Nanobody mutations at a strand-rich surface of a DUF3060 protein

A surface built from β-strands and their connecting loops poses a mixed chemical problem: a binder must cover its nonpolar side chains while replacing the water that it strips from neighbouring amides and charges. The target here, a DUF3060 domain-containing protein from Profundicola chukchiensis, presented such a surface to a 113-residue nanobody. All structures and binding effects described here were computed, not measured.

Target sequence: MKKLLLSVSLVGLGVMGFAQDEMKKVEKETVEVVAQPDGSIVIEGDNKEESVSLNGEKLIVKGNNIVVHGAGDASEVIVEGDGCQVVVDSSEKIDIQGSKSYVYYRKGEPETKVSDGSAVQKIDS

Starting nanobody: QVQLVESGGGLVQPGRSLRLSCAASGYDFDLYRTAWYRQAPGKQRELVASILDDEHINYADSVKGRFTISRDNGKNTVYLQMNSLKPEDTAVYYCNVPVLDYWGQGTQVTVSS

Co-folded model of the target and the binder:
């Protein structure tokens, strides 16, 4: 059974916002996974599942009930919303500001700041 | 090893109910959001519902008001109560742990007169 993946490239058409997307060309092609000028990746909205590739970026999760499949290594993971679950291979820093949100990492020893009711967990593979 | 075992599928007439169960083992069940997905013939797999706890539940628009997801952490089981079933609900239903990408084998639900 195949995993459902919604992958967004940092420099793909999604970032350019050119969704054929009719009207406000640039903005119509913007997806909720947006690369920032500093290389940060921002995931917004609620009740969604996203896949991202990480090569040293800051990953910012804004919104509730979001699942993020992070392949690779982050410099920082920031979770602002509630009920989120985020997995990465590693991160240097993890900051969970929401409630009932969890960040899972596979390697390394991140510096963590975790609100009550949330947690960071190392997982195997 | 992780196992997710779905049960409760079957053939029912429109307007009837079914209750699906997903029995989980091999990981720390309480820490993870569990989801039900479904896939009808010729269609892409779609989210039906997911639950972390009773305050963090998500439903697809097509099932809101008819389906209820719940979990019993004492039994490591997630349930999907499916009421007012329609022919459009016909699909293989899969249990899934999204963040870990674990999937069950699926259970067939067929709604037909």
């Amino acid at each position: 059974m195949k995993k459902l993946l919604l992958s967004v490239s940092l420099v793909g058409l999604g970032v350019m916002g050119f969704a054929q997307d009719e009207m406000k060309k640039v903005e119509k092609e913007t997806v909720e996974v947006v690369a920032q000028p500093d290389g940060s990746i921002v995931i917004e909205g609620d009740n969604k599942e996203e896949s991202v590739s990480l090569n040293g970026e800051k990953l910012i999760v804004k919104g509730n009930n979001i699942v993020v499949h992070g392949a690779g290594d982050a410099s920082e993971v920031i979770v602002e919303g509630d009920g989120c679950q985020v997995v990465v291979d590693s991160s240097e820093k993890i900051d969970i500001q929401g409630s009932k949100s969890y960040v899972y990492y596979r390697k390394g020893e991140p510096e963590t700041k975790v609100s009550d009711g949330s947690a960071v967990q190392k997982i195997d593979s | 090893q992780v196992q997710l075992v779905e049960s409760g599928g079957g053939l029912v007439q429109p307007g009837r109910s079914l209750r699906l169960s997903c029995a989980a083992s091999g990981y720390d069940f309480d820490l993870y959001r569990t989801a039900w997905y479904r896939q009808a013939p010729g269609k892409q797999r779609e989210l039906v519902a997911s639950i972390l706890d009773d305050e963090h539940i998500n439903y697809a628009d097509s099932v809101k008001g008819r389906f209820t997801i719940s979990r019993d952490n004492g039994k490591n089981t997630v349930y999907l109560q499916m009421n007012s079933l329609k022919p459009e609900d016909t699909a293989v239903y899969y249990c899934n742990v999204p963040v870990l990408d674990y999937w069950g084998q699926g259970t067939q639900v067929t709604v037909s007169s």

Residues are numbered sequentially along each chain, not by an antibody convention. In the starting model, the backbone of binder Leu31 in CDR1 hydrogen-bonded to target Gln85 and Tyr104, CDR2 lay against target Gly83, Lys100 and Tyr102, and CDR3 met target Val67, His69, Gln85 and Tyr104. Each variant was made from, and compared with, the best design up to that point, called the template.

The L31S/N58D variant was predicted to bind far less avidly than the template. Binder Leu31 had contributed backbone hydrogen bonds, and Asn58 in CDR2 had rested against target Asn47. The variant could not be placed reliably on the target, and the effect of the smaller side chain could not be separated from that of the added charge.

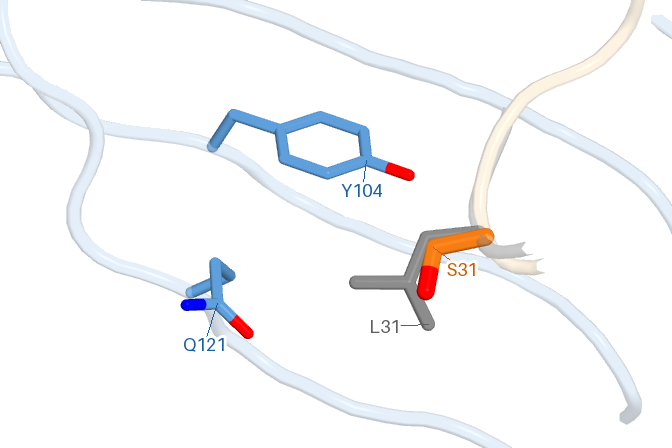
L31S laid onto the template's pose, with the old side chain gray, the new one orange, and target Tyr104 and Gln121 blue. Here and below, any dashes link polar atoms that lie close in one sampled model; only those that persist from model to model count as bonds in the text.

The binder was changed by V99M in CDR3, and predicted binding was enhanced. Valine had touched target Gln85 and Tyr104; methionine kept both and also reached Val86 and Val87, suggesting that a longer, flexible nonpolar chain covered this strand better. The pose shifted, bringing binder Leu100 against target Ile123 and breaking the hydrogen bond from binder Tyr37 to target Glu49. This variant became the template.

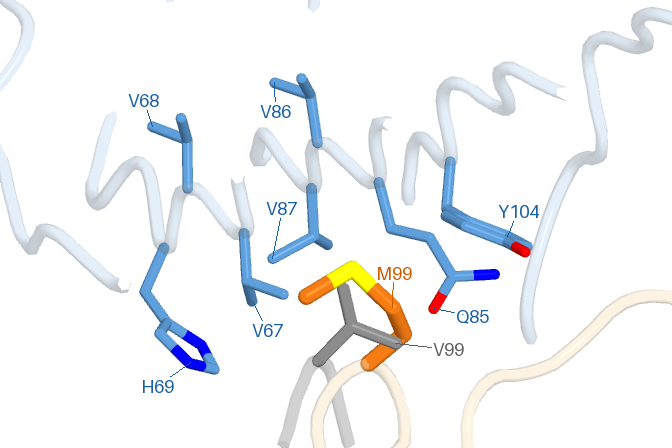
V99M with target Val67, His69, Gln85, Val86, Val87 and Tyr104.

Carrying L52Y in CDR2, the binder was expected to attach less firmly, so leucine stayed. Leucine had contacted target Gly83 and Tyr102, whereas tyrosine lay against Gln85 and Tyr102 and hydrogen-bonded to the latter. In the shifted pose, binder Leu31 and Arg33 lost their backbone hydrogen bonds to target Gln85, although the Arg33 side chain gained one. The new bonds apparently did not repay the cost of accommodating tyrosine.

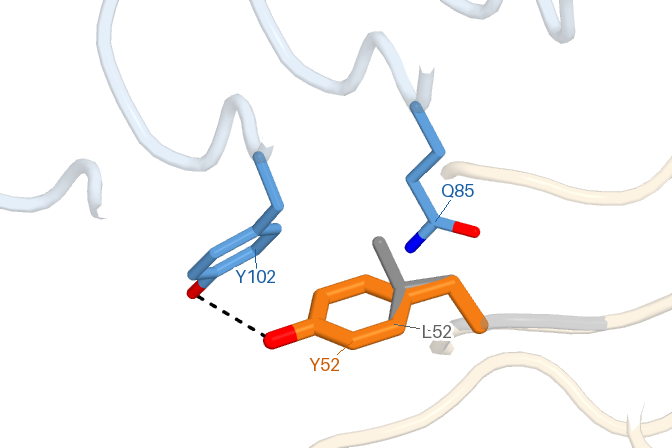
L52Y with target Gln85 and Tyr102, the old binder laid onto the new pose.

The H56R variant was predicted to bind far less avidly than the template. Binder His56 in CDR2 had nestled against the target loop residues Asn65 and Gly83, and with arginine no dependable binding geometry emerged. A compact ring may suit these loops better than a long cation, particularly near target Lys100.

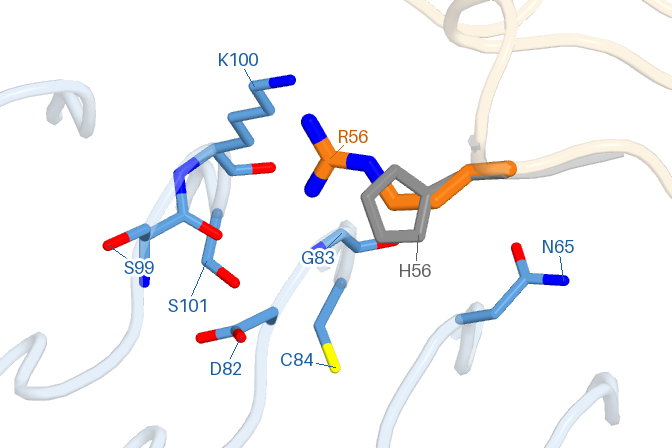
H56R laid onto the template's pose, with target Asn65, Asp82, Gly83 and Lys100.

The mutation D53L in CDR2 brought a large impairment in computed binding. Binder Asp53 had formed a salt bridge with target Lys100, and the variant had no trustworthy pose. Leucine is similar in shape but cannot pair with a lysine, so loss of the charge was a plausible cause.

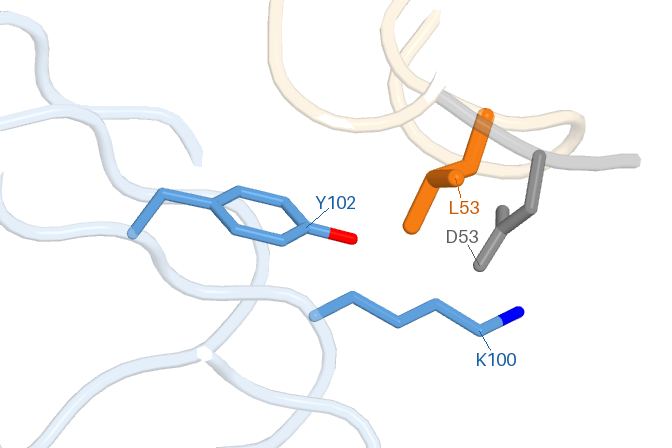
D53L with target Lys100 and Tyr102.

With H56R and M99V together, the binder was expected to attach far less firmly. Binder Arg56 touched target Asn65 and Gly83, as histidine had, and also the like-charged Lys100, while binder Val99 fell short of target Val86. Both mutations may have contributed, although arginine alone had already been strongly disfavored. The template was unchanged.

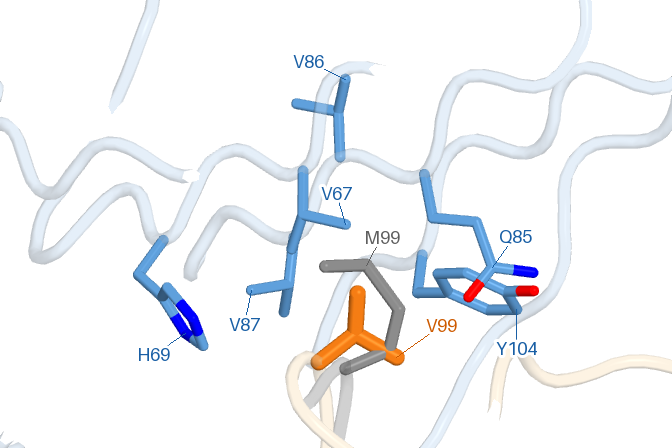
M99V with target Gln85, Val86, Val87 and Tyr104, the old binder laid onto the new pose.

The L31M variant was predicted to bind more avidly and became the template. Methionine preserved the backbone hydrogen bonds to target Gln85 and Tyr104 and the contact with Tyr102, and it extended to Gln121. The extra reach may have helped, but the pose also shifted and returned binder Asn58 to target Asn47.

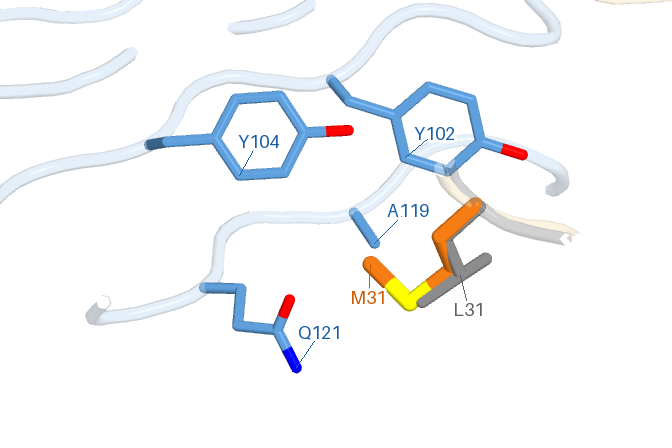
L31M with target Tyr102, Tyr104, Ala119 and Gln121, the old binder laid onto the new pose.

The binder was changed by Y32M in CDR1, which impaired modelled binding and was not kept. Binder Tyr32 had leaned on target Tyr104 and hydrogen-bonded to Gln121. Methionine retained only the Tyr104 contact, and binder Met31 also lost touch with target Gln121 as the pose moved. A ring bearing a hydroxyl seemed the better match for this partly aromatic, partly polar patch.

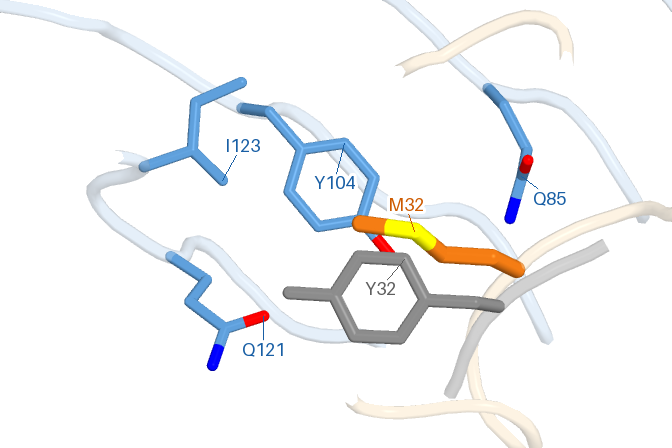
Y32M with target Gln85, Tyr104, Gln121 and Ile123.

Carrying D53I and L100D, the binder was expected to attach far less firmly, and no reliable complex was obtained. The first mutation removed a salt bridge to target Lys100, and the second put a carboxylate where CDR3 had met the nonpolar target Ile123. Either could have been costly, and L100D was not examined alone.

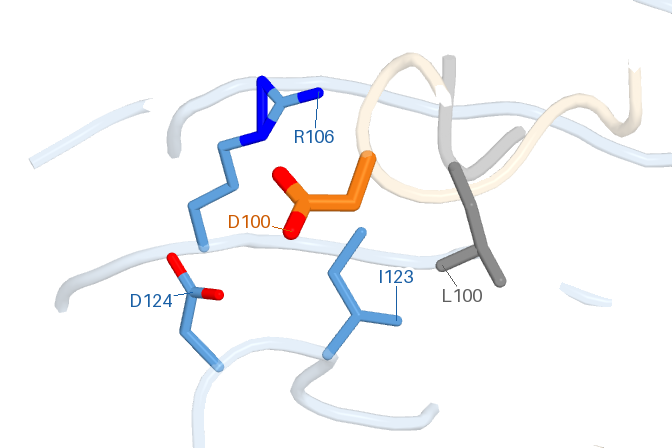
L100D with target Arg106, Ile123 and Asp124.

The D101W variant was predicted to bind far less avidly than the template. Binder Asp101 in CDR3 had made no persistent contact, whereas tryptophan reached target Lys25. Elsewhere, binder Ile57 and Asn58 lost hydrogen bonds to target Asn65, and binder Arg33 traded contact with target Val67 for a bond to the Gly83 backbone. These changes did not clearly explain so large an effect; the aspartate may have supported the loop's shape.

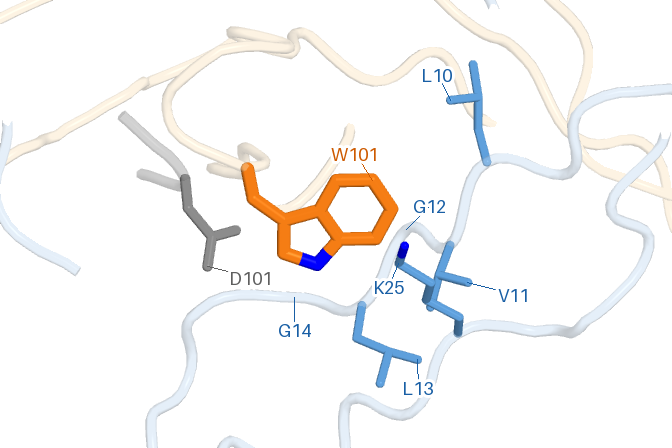
D101W with target Leu10, Val11, Leu13 and Lys25.

Introducing N58L enhanced computed binding, and the mutation was carried forward. Asparagine had touched target Asn47 and hydrogen-bonded to Asn65. In a shifted pose, leucine gave up that bond and lay against target Asn47 and Lys48. Such polar residues also carry methylene groups, and covering them may have been worth more than the hydrogen bond.

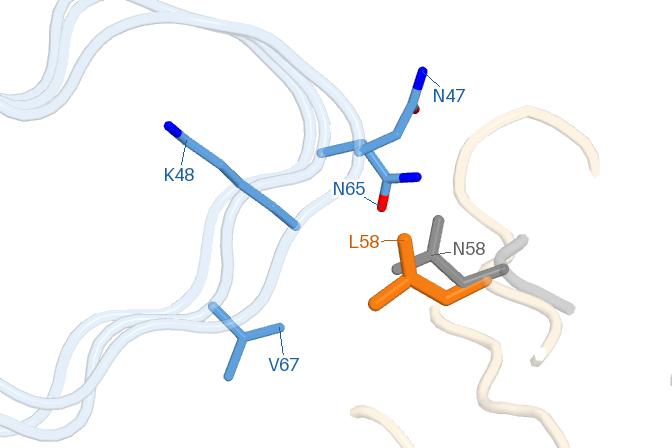
N58L with target Asn47, Lys48, Asn65 and Val67.

With E55D in CDR2, the binder was expected to attach about as firmly as the template, which was retained. Binder Glu55 had formed a salt bridge with target Lys100, while the shorter aspartate made no lasting contact. That bridge appeared dispensable, perhaps because binder Asp53 already paired with the same lysine.

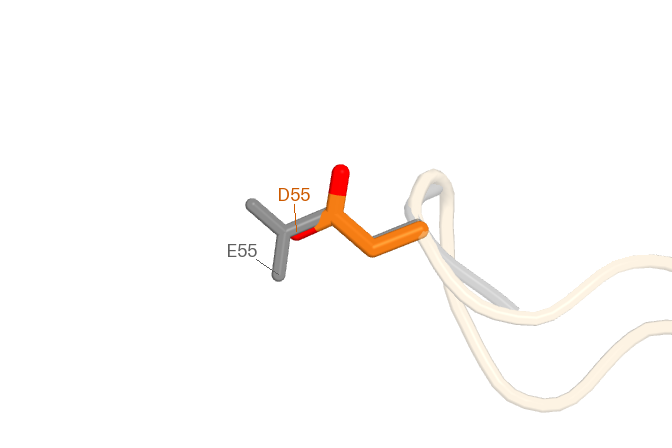
E55D with the old binder laid onto the new pose and no target residue near enough to be drawn.

The T34M/L52F variant was predicted to bind more avidly and became the template. Binder residue 34 in CDR1 had no stable contact before or after, while residue 52 exchanged target Gly83 for Gln85 and kept Tyr102. Binder Tyr32 gained contact with target Ile123. As with L52Y, backbone hydrogen bonds to target Gln85 gave way to one from the binder Arg33 side chain, so that exchange alone could not explain either outcome. A ring without a hydroxyl may have fitted better, or Met34 may have acted within the nanobody; neither mutation was isolated.

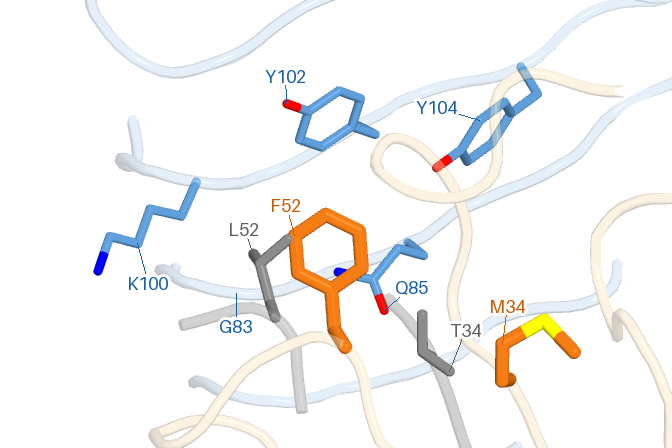
L52F and T34M with target Gly83, Gln85, Lys100, Tyr102 and Tyr104.

The reversion M31L had essentially no net effect on modelled binding, and methionine stayed. Leucine kept the backbone hydrogen bond to target Tyr104 but lost the contacts with Tyr102 and Gln121. The earlier advantage of methionine therefore seemed to depend on the surrounding interface, which had since changed.

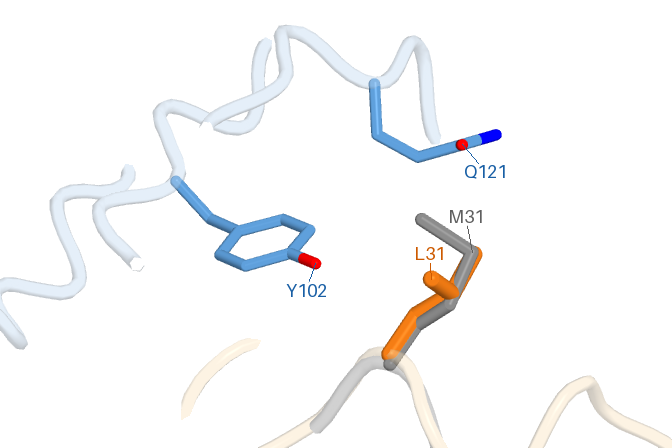
M31L with target Tyr102 and Gln121.

Carrying M99V alone, the binder was expected to attach less firmly than the template. Valine still met target Val87 and Tyr104 but no longer Gln85 or Val86, and binder Tyr37 lost its hydrogen bond to target Glu49, which had re-formed in the template. The preference for methionine thus held in a different background, consistent with a benefit from its length.

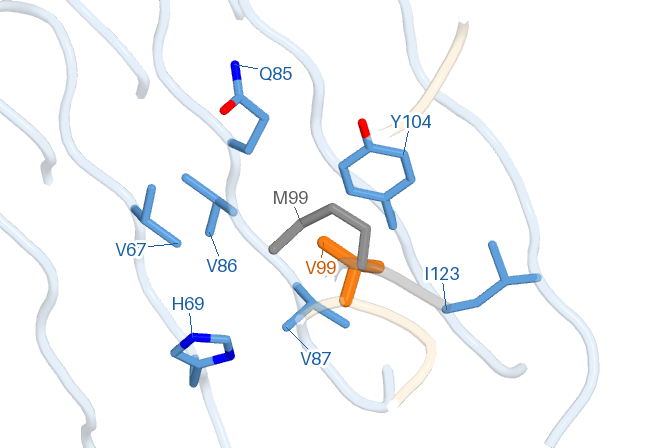
M99V with target Gln85, Val86, Val87, Tyr104 and Ile123.

The E55P variant was predicted to bind about as well as the template and was not adopted. Proline abolished this position's salt bridge to target Lys100 and only grazed Asn65, while a shift in pose brought binder Met99 to target His69. Again, the charge at binder position 55 appeared to matter little.

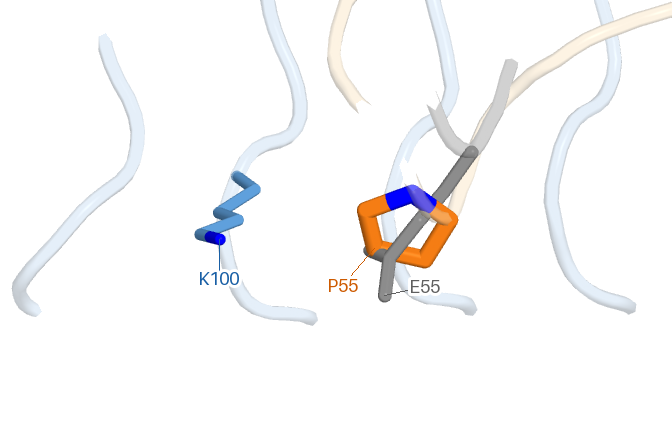
E55P with target Lys100.

The best design overall combined L31M, T34M, L52F, N58L and V99M. Its interface was modelled with confidence, and it was predicted to bind far better than the starting nanobody.

Final nanobody: QVQLVESGGGLVQPGRSLRLSCAASGYDFDMYRMAWYRQAPGKQRELVASIFDDEHILYADSVKGRFTISRDNGKNTVYLQMNSLKPEDTAVYYCNVPMLDYWGQGTQVTVSS

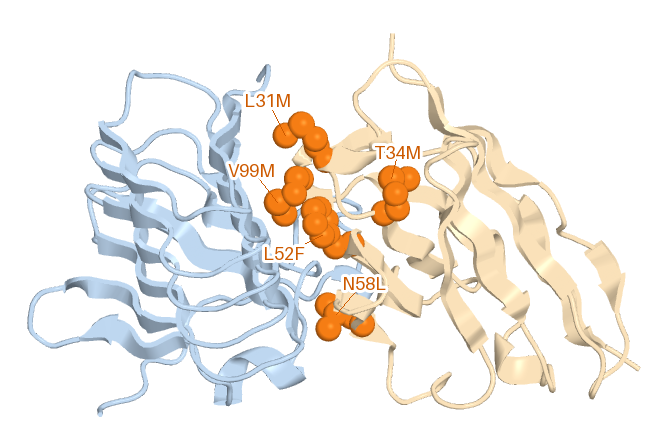
The final complex, with the target pale blue, the binder pale orange, and side chains that differ from the start as orange spheres.

Taken together, the predictions favored nonpolar coverage of the target's strands: methionine at binder position 99 over target Gln85 to Val87 and Tyr104, leucine at binder position 58 against target Asn47 and Lys48, and binder Phe52, accompanied by Met34, beside target Tyr102. They also favored keeping binder Asp53 as the counter-charge to target Lys100, the compact binder His56 against target Asn65 and Gly83, and the aromatic binder Tyr32 on target Tyr104. In the final background, binder position 31 accepted methionine or leucine, with its backbone bonded to target Tyr104, and binder position 55 did not need its salt bridge. The predictions disfavored a nonpolar residue at binder position 53, arginine at 56, tryptophan at 101, tyrosine at 52, methionine at 32 and the shorter valine at 99.